The target is a transthyretin/hydroxyisourate hydrolase domain-containing protein from Pseudonocardia.

Target sequence, possibly one domain of the protein: MTLTLRVYDLLHGRPAAEVQARMEYEVDGCWELARVALTDGTGLLTETGPDRHRLPVRIVIDARRYFAAQGVAVTTDEITVDAGTAGPGVSRDVVLQIAPHGYAVWTGHSG

Starting nanobody (VHH) binder, numbered sequentially rather than by an antibody scheme: DVQLQASGGGSVQAGGSLRLSCVASQNEDGANVVGWYRQVPGSQRERVALIIFDFTKYAGSVEGRFTISRDNAKNSIYLQMNNLKPEDSAVYYCRAFEDYGYWGQGTQVTVSS

Folding the sequences together gives this model.
Amino acid sequence: MTLTLRVYDLLHGRPAAEVQARMEYEVDGCWELARVALTDGTGLLTETGPDRHRLPVRIVIDARRYFAAQGVAVTTDEITVDAGTAGPGVSRDVVLQIAPHGYAVWTGHSG
Amino acid sequence: DVQLQASGGGSVQAGGSLRLSCVASQNEDGANVVGWYRQVPGSQRERVALIIFDFTKYAGSVEGRFTISRDNAKNSIYLQMNNLKPEDSAVYYCRAFEDYGYWGQGTQVTVSS
């Protein structure tokens, strides 16, 4: 599985760098933390998972932490994105646009 | 279709230790998400320990006493069980999370008081 997250800051009109994201897998009916990472200077985060996992995946983005670091008060809390089920050759793209009081998300490549 | 073989069970007195082993028959991505489970007859299977990528998780009843580990070169998963209690008596199973419903053979652990 390859998972790509791109985050754009709508308030400042730029890629959102150093946005904290946690990747979670559902195991035995519970969401389990697998990784914590930050977007790079271009707002990009790429994760490569094992090819044989058939586990549901989600990404939780801490937009509050990002805006608070810039002195911006927000009503947007954590953003949870369903990234589908991991598997052989699976590729998922998540594009996220964030603002202090809202967000827009696009996920996956539907067939 | 990976077969997982659990071994190392046996009888031990309370306070004792055992080390369980699980060997996968093939290389596969189960090494990134693997777990140990236990079951007492008539009860549901309980997760005891889990490795998920770089993280380990334990059931509260075994935390501090049990340690899950793996050796990818040997395609093996281990469960070190210390300070064993009678309530730890169960059949222990290992699992790789690539396929639903497949359970390897279990190994019996019996702890006497």
């Amino acid at each position: 599985m390859t998972l790509t997250l791109r985050v754009y800051d709508l308030l400042h009109g730029r890629p959102a760098a150093e946005v904290q994201a946690r990747m979670e897998y559902e195991v035995d009916g519970c969401w389990e933390l697998a990784r914590v990472a930050l977007t790079d200077g271009t707002g990009l985060l790429t994760e490569t998972g094992p090819d044989r996992h058939r586990l549901p995946v989600r990404i939780v983005i801490d937009a509050r932490r990002y805006f608070a670091a810039q002195g911006v008060a927000v009503t947007t809390d954590e953003i949870t994105v369903d990234a589908g089920t991991a598997g052989p050759g699976v590729s998922r793209d998540v594009v996220l646009q964030i603002a202090p009081h809202g967000y827009a998300v696009w996920t996956g490549h539907s067939g | 279709d990976v077969q997982l073989q659990a071994s190392g069970g046996g009888s031990v007195q309370a306070g004792g230790s055992l080390r369980l082993s699980c060997v996968a028959s093939q290389n596969e991505d189960g090494a990134n998400v693997v777990g140990w489970y236990r079951q007492v007859p008539g009860s549901q299977r309980e997760r005891v320990a889990l490795i998920i990528f770089d993280f380990t998780k334990y059931a509260g009843s075994v935390e501090g006493r049990f340690t899950i580990s793996r050796d990818n070169a040997k395609n093996s998963i281990y469960l070190q069980m210390n300070n064993l209690k009678p309530e730890d008596s169960a059949v222990y199973y290992c699992r790789a999370f690539e396929d639903y419903g497949y359970w390897g053979q279990g190994t019996q652990v019996t702890v006497s008081s």

All structures and outcomes here are computed predictions, untested by experiment.

## Mutant 1: Arg95

Arg95→Phe, in the binder's CDR3, is predicted to destabilize the complex severely. Arg95 forms a salt bridge with target Asp28, and with phenylalanine there the binder cannot be placed reliably. The acidic target loop probably needs a positive partner, which a neutral ring cannot supply. The starting design remains the current lead.

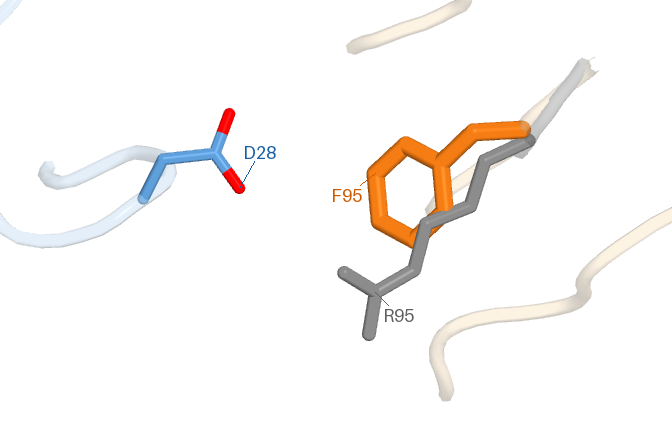
Arg95→Phe overlaid on the earlier pose near target Asp28, with the old side chain gray, the new one orange and the target blue. Here and below, any dashes link polar atoms that lie close in one sampled model; a bond that most other predictions lack is treated as absent in the text.

## Mutant 2: Phe53

Phe53→Val in CDR2 leaves predicted stability about the same and is not kept. Valine retains the packing on target Tyr25 and Ala34 but gives up Pro50. Elsewhere, binder Val33 reaches target Tyr25, Lys57 meets target Glu32, and Glu98 forms a salt bridge with target Arg52, perhaps compensating for the missing ring.

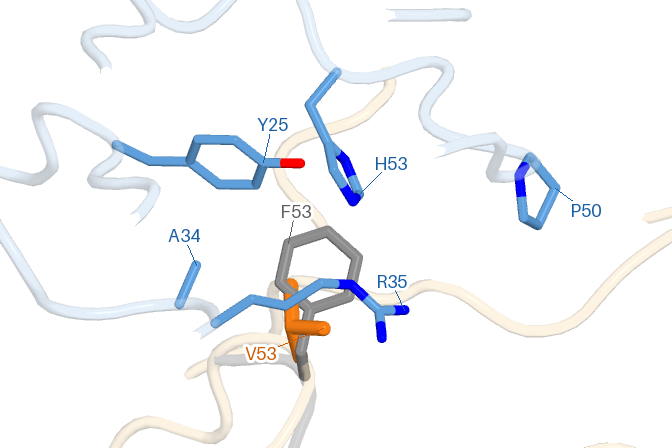
Phe53→Val beside target Tyr25, Ala34 and Pro50.

## Mutant 3: Glu98

The calculation is indifferent to Glu98→Gly in CDR3, so the current lead stands. Glutamate rests against target Arg52, whereas glycine only grazes Arg52, His53 and Arg54. Binder Phe97 gains a backbone hydrogen bond to target His53. The glutamate side chain appears dispensable.

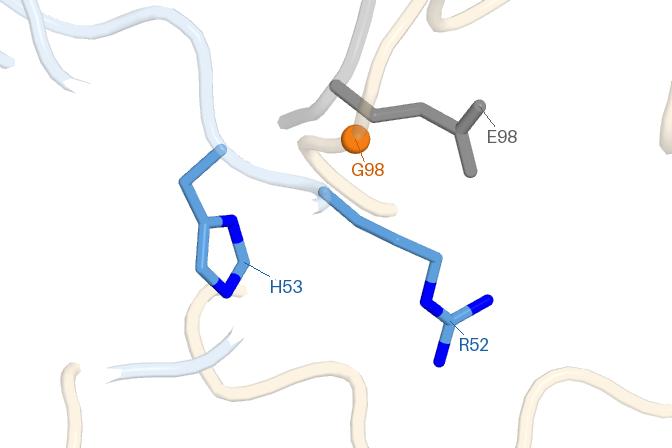
Glu98→Gly near target Arg52 and His53.

## Mutant 4: Phe53 and Tyr100

Phe53→Trp in CDR2 with Tyr100→Thr in CDR3 gives no clear predicted change, and neither is kept. Tryptophan lies against target Met23, Tyr25 and Arg35 and hydrogen-bonds to Tyr25. Threonine loses the tyrosine's hydrogen bond to the backbone of target Arg54. The effects may cancel, or both may be small.

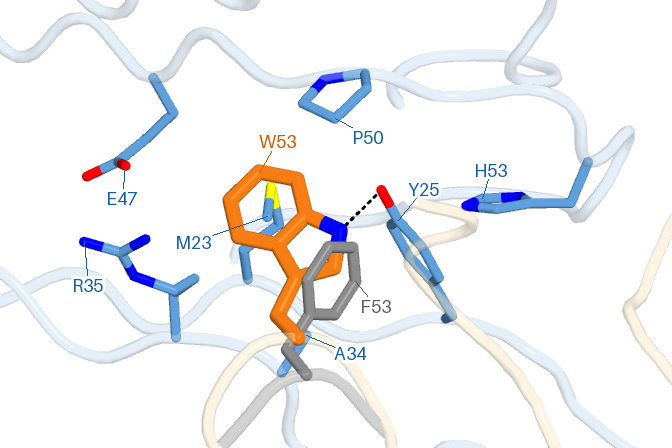
Phe53→Trp among target Met23, Tyr25, Ala34 and Arg35.

## Mutant 5: Ile52 and Phe97

Together, Ile52→Arg in CDR2 and Phe97→Arg in CDR3 bring a large predicted loss. In the current lead, Ile52 contacts target Tyr25, Glu32 and Ala34, while Phe97 covers target Val27, Asp28 and Leu55. The mutant has no dependable binding geometry. Long, charged side chains may suit these partly nonpolar patches poorly despite the nearby acids, though neither swap can be blamed alone.

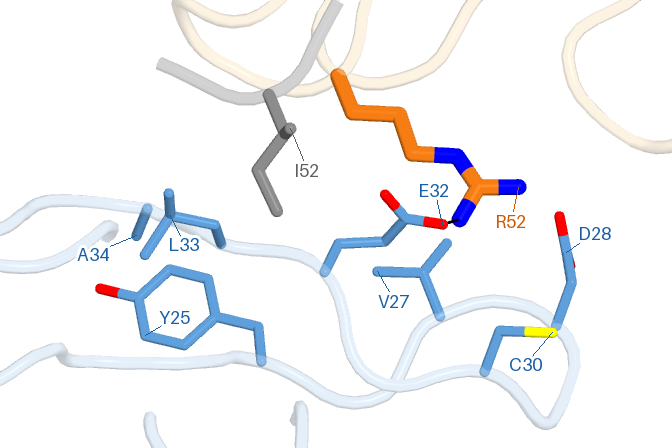
Ile52→Arg near target Tyr25, Glu32 and Ala34.

## Mutant 6: Ile52

Ile52→Trp alone is strongly disfavored by the calculation. The isoleucine's fit against target Tyr25, Glu32 and Ala34 gives way to an uncertain placement of the whole binder. Since tryptophan is also hydrophobic, the likely problem is too much bulk against the target's strands.

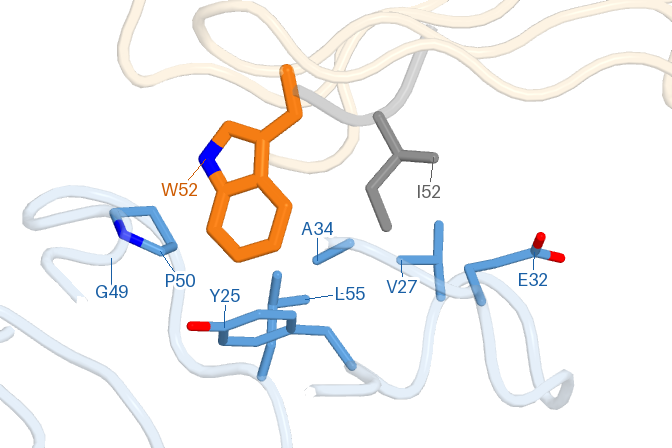
Ile52→Trp with target Tyr25, Val27, Glu32 and Ala34.

## Mutant 7: Phe97

Phe97→Tyr in CDR3 is neutral in the calculation and is not carried forward. The ring still covers target Val27 and Leu55, and a hydrogen bond replaces the packing against Asp28. Preserving the ring seems sufficient, with no evident benefit from the hydroxyl.

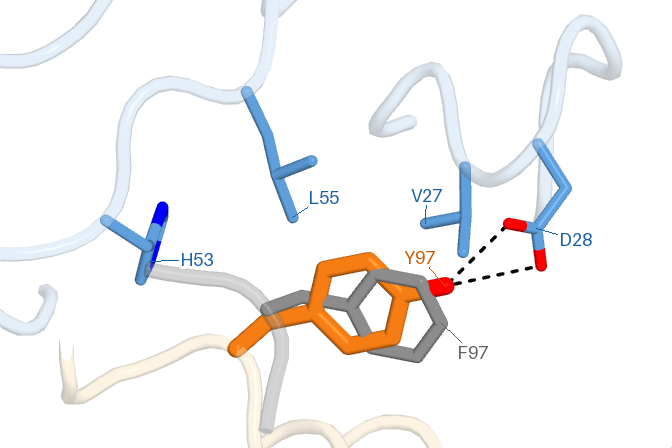
Phe97→Tyr beside target Val27, Asp28 and Leu55.

## Mutant 8: Gly30, Phe53 and Gly101

Combining Gly30→Asp in CDR1, Phe53→Val in CDR2 and Gly101→Asp in CDR3 is predicted to stabilize the complex, and all three enter the current lead. Neither glycine has a steady target contact. Asp30 just brushes target Pro50, Asp101 finds no lasting partner, and Val53 keeps target Tyr25 and Ala34.

Binder Asp54 gains a backbone-to-backbone hydrogen bond with target Ala34, and Glu98 a salt bridge with target Arg52. Phe53→Val was neutral alone, so the gain presumably involves one or both aspartates, though their own contacts do not explain it.

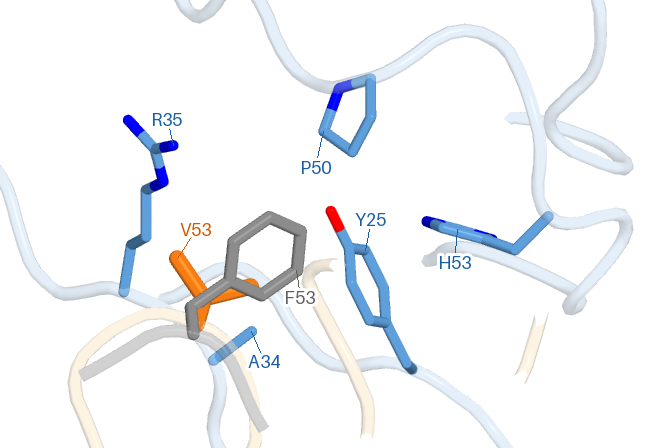
Phe53→Val in the triple mutant, with target Tyr25, Ala34 and Pro50.

## Mutant 9: Phe97

Phe97→Thr produces a large predicted loss. Threonine touches and hydrogen-bonds to target His53 but abandons Val27 and Leu55, and binder Asp99 loses its backbone hydrogen bond with target Arg52. Given that tyrosine is tolerated, this nonpolar patch appears to need the reach of a ring.

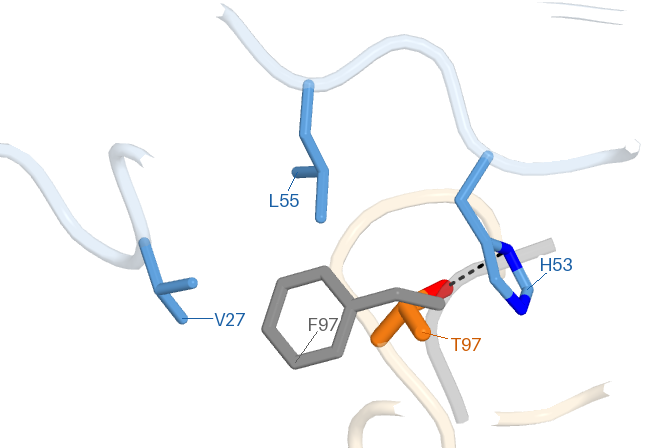
Phe97→Thr with target Val27, His53 and Leu55.

## Mutant 10: Val53

Val53→Pro in CDR2 is disfavored by the calculation. Proline holds on to target Tyr25 but loses Ala34, and a new backbone hydrogen bond from binder Asn27 to target Arg52 does not compensate. Tryptophan also lacked the Ala34 contact in mutant 4, so proline's constraint on the backbone may be the greater problem.

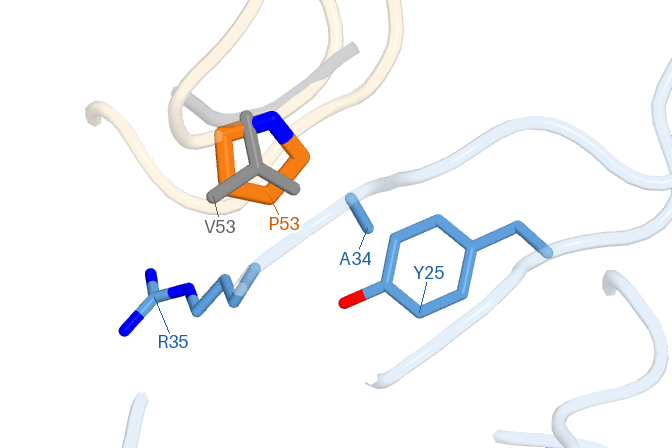
Val53→Pro near target Tyr25, Ala34 and Arg35.

## Mutant 11: Asn32, Ile52 and Glu98

With Asn32→Val in CDR1, Ile52→Val in CDR2 and Glu98→Gly in CDR3, predicted stability is essentially unchanged, and the current lead stays. Val32 adds target Tyr25 to the existing Pro50 contact, Val52 keeps target Glu32 and Ala34, and Gly98 gives up the salt bridge to target Arg52. Binder Phe97 trades target Val27 for Arg54. These shifts may offset one another.

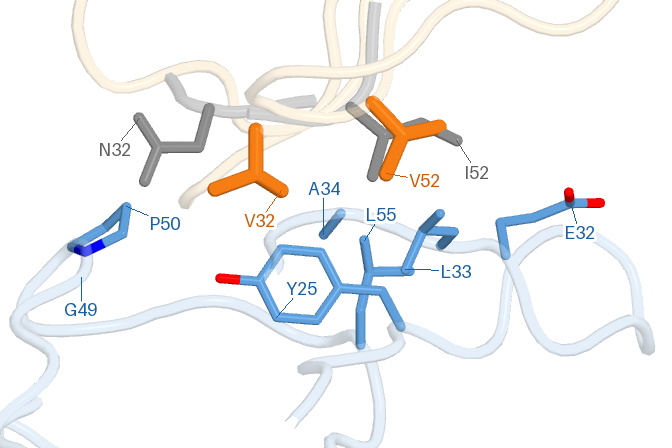
Ile52→Val and Asn32→Val with target Tyr25, Glu32, Ala34 and Pro50.

## Mutant 12: Ile52 and Phe97

Ile52→Phe paired with Phe97→Gln is predicted to destabilize the complex greatly. The old side chains cover target Glu32 and Ala34, and Val27 and Leu55, respectively, while the mutant finds no trustworthy pose. Either swap could be responsible, as bulk at 52 and ring removal at 97 have each been costly alone.

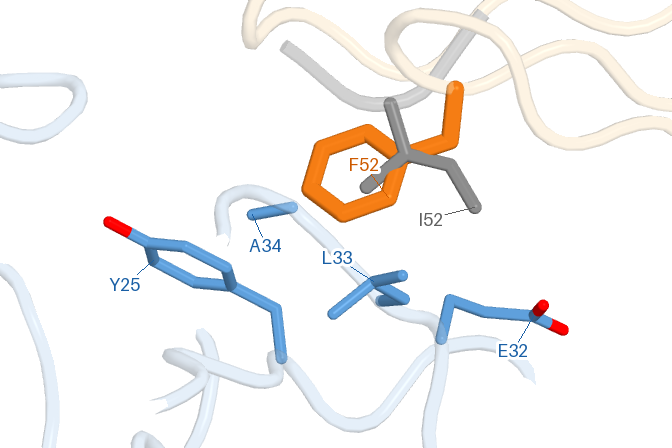
Ile52→Phe beside target Tyr25, Glu32, Leu33 and Ala34.

## Mutant 13: Leu50

For Leu50→Arg in CDR2, the result is a large predicted loss. Arginine exchanges leucine's packing on target Val27 for a salt bridge with Glu32. Binder Val33 shifts from target Tyr25 and Leu55 to Val27, and framework Tyr37 stops packing against target Asp28. The new charge pair apparently cannot repay the disturbed packing.

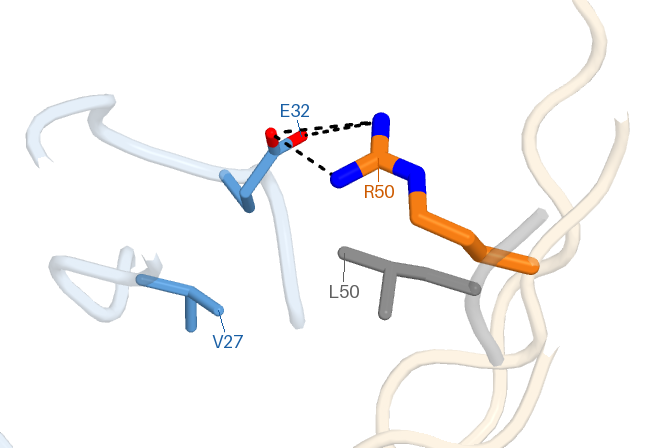
Leu50→Arg near target Val27 and Glu32.

## Mutant 14: Asn32, Glu98 and Asp99

Asn32→Phe in CDR1, with Glu98→Asp and Asp99→Glu in CDR3, is disfavored by the calculation. Phe32 extends beyond target Pro50 to Tyr25 and Leu55, but binder Val33 loses those same two partners, suggesting displacement of a neighbor. The salt bridge to target Arg52 passes from position 98 to 99, which loses its backbone hydrogen bond there, while Asp98 bonds through its backbone to target His53. No single swap is isolated.

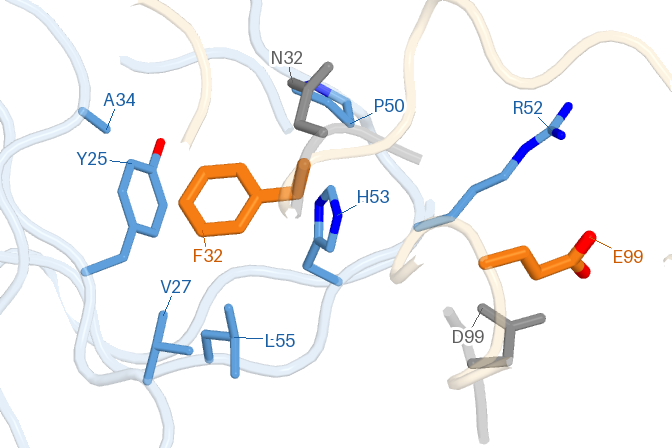
Asn32→Phe and Asp99→Glu with target Tyr25, Pro50, Arg52 and Leu55.

## Mutant 15: Ile52 and Glu98

Ile52→Val with Glu98→Gly yields a predicted gain, and both join the current lead. Val52 sits against target Tyr25 and Ala34, while binder Leu50 takes over the contact with target Glu32. Gly98 loses the salt bridge to target Arg52, but binder Asp99 forms one instead. The smaller side chains may let their neighbors settle better. Mutant 11 differs only by Asn32→Val, which therefore appears to cancel this pair's benefit.

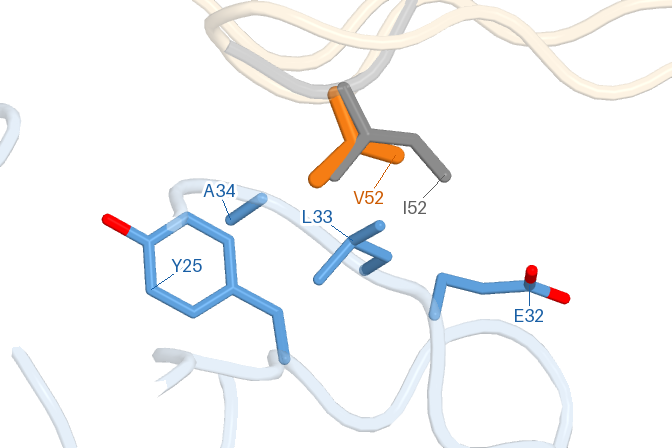
Ile52→Val beside target Tyr25, Glu32 and Ala34.

## Mutant 16: Val33

Val33→Ile in CDR1 is favored by the calculation and is carried forward. Isoleucine keeps target Tyr25 and contacts His53 in place of Leu55. Binder Val52 and Val53 lose target Tyr25, and Phe97 loses target Leu55. The extra carbon may fill the space between target strand and loop better, although the contacts alone do not clearly explain the gain.

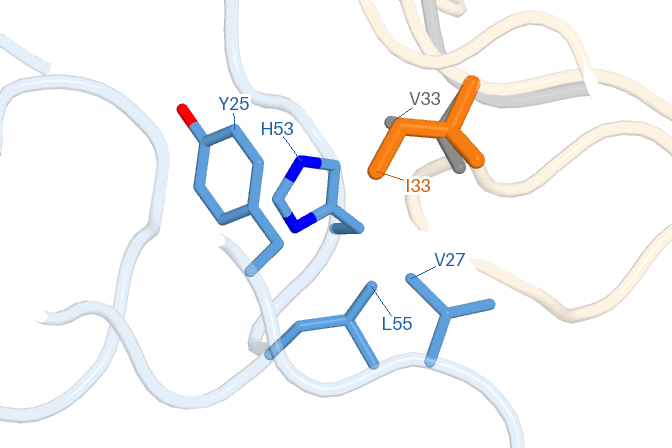
Val33→Ile among target Tyr25, Val27, His53 and Leu55.

## Mutant 17: Asn32

Asn32→Lys in CDR1 is predicted to destabilize the complex. In the current lead, asparagine now hydrogen-bonds to target Asp51 and His53. Lysine merely leans on target Pro50 and forms no salt bridge with Asp51. A short amide seems to match this loop better than a long, charged chain.

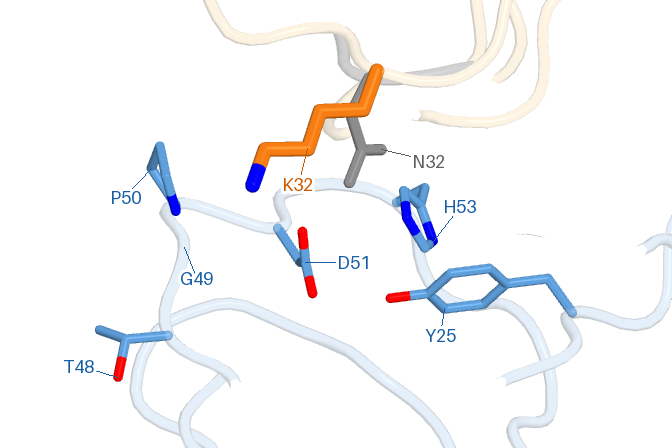
Asn32→Lys near target Pro50, Asp51 and His53.

## Mutant 18: Asp30, Phe55 and Lys57

Asp30→Leu in CDR1, with Phe55→Gly and Lys57→Asp in CDR2, gives a large predicted loss. In the current lead, Asp30 and Lys57 form salt bridges with target Arg52 and Glu32, respectively, and Phe55 lies along target Leu33 to Val36. The mutant cannot be positioned with confidence. Lost charge pairing, lost strand coverage and repulsion from Glu32 are all plausible causes, but cannot be separated.

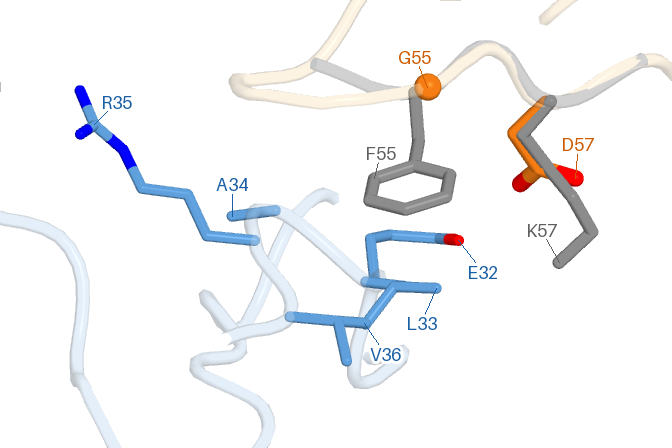
Phe55→Gly and Lys57→Asp overlaid on the earlier pose, along target Glu32 to Val36.

## What the predictions favor

The best design is mutant 16, a large predicted gain over the start, with a confidently modelled interface. It carries Gly30→Asp, Val33→Ile, Ile52→Val, Phe53→Val, Glu98→Gly and Gly101→Asp.

Final sequence: DVQLQASGGGSVQAGGSLRLSCVASQNEDDANIVGWYRQVPGSQRERVALIVVDFTKYAGSVEGRFTISRDNAKNSIYLQMNNLKPEDSAVYYCRAFGDYDYWGQGTQVTVSS

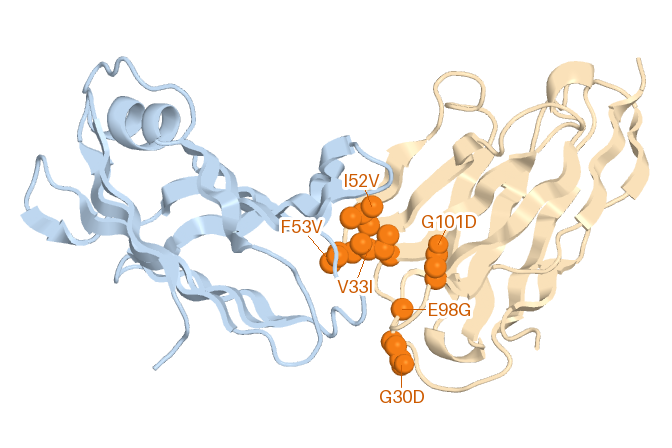
The final complex, with the target pale blue, the binder pale orange and the changed side chains as orange spheres.

The predictions favor positive partners for target Asp28 and Glu32. Binder Arg95 pairs with the first, Lys57 with the second and framework Arg47 with both, while Tyr37 hydrogen-bonds to Asp28. Of these, only Arg95 is tested alone.

Beside those charges, they favor well-fitted nonpolar side chains: Leu50 and an aromatic ring at 97 over target Val27, Ile33 against target Tyr25 and His53, and a compact branched residue at 52 over target Ala34. Position 53 is more permissive. The modelled interface also uses binder Phe55 and the Asp54 backbone along the strand containing target Ala34.

At the target loop from Asp51 to His53, the favored design offers short polar partners, with binder Asn32 making hydrogen bonds and Asp30 pairing with target Arg52. Position 98 needs no side chain.

The calculations argue against large rings at 52, arginine at 50, proline at 53, replacing Asn32, and removing the charge at 95 or the ring at 97. A new salt bridge or hydrogen bond is not predicted to make up for lost nonpolar packing at 50 or 97.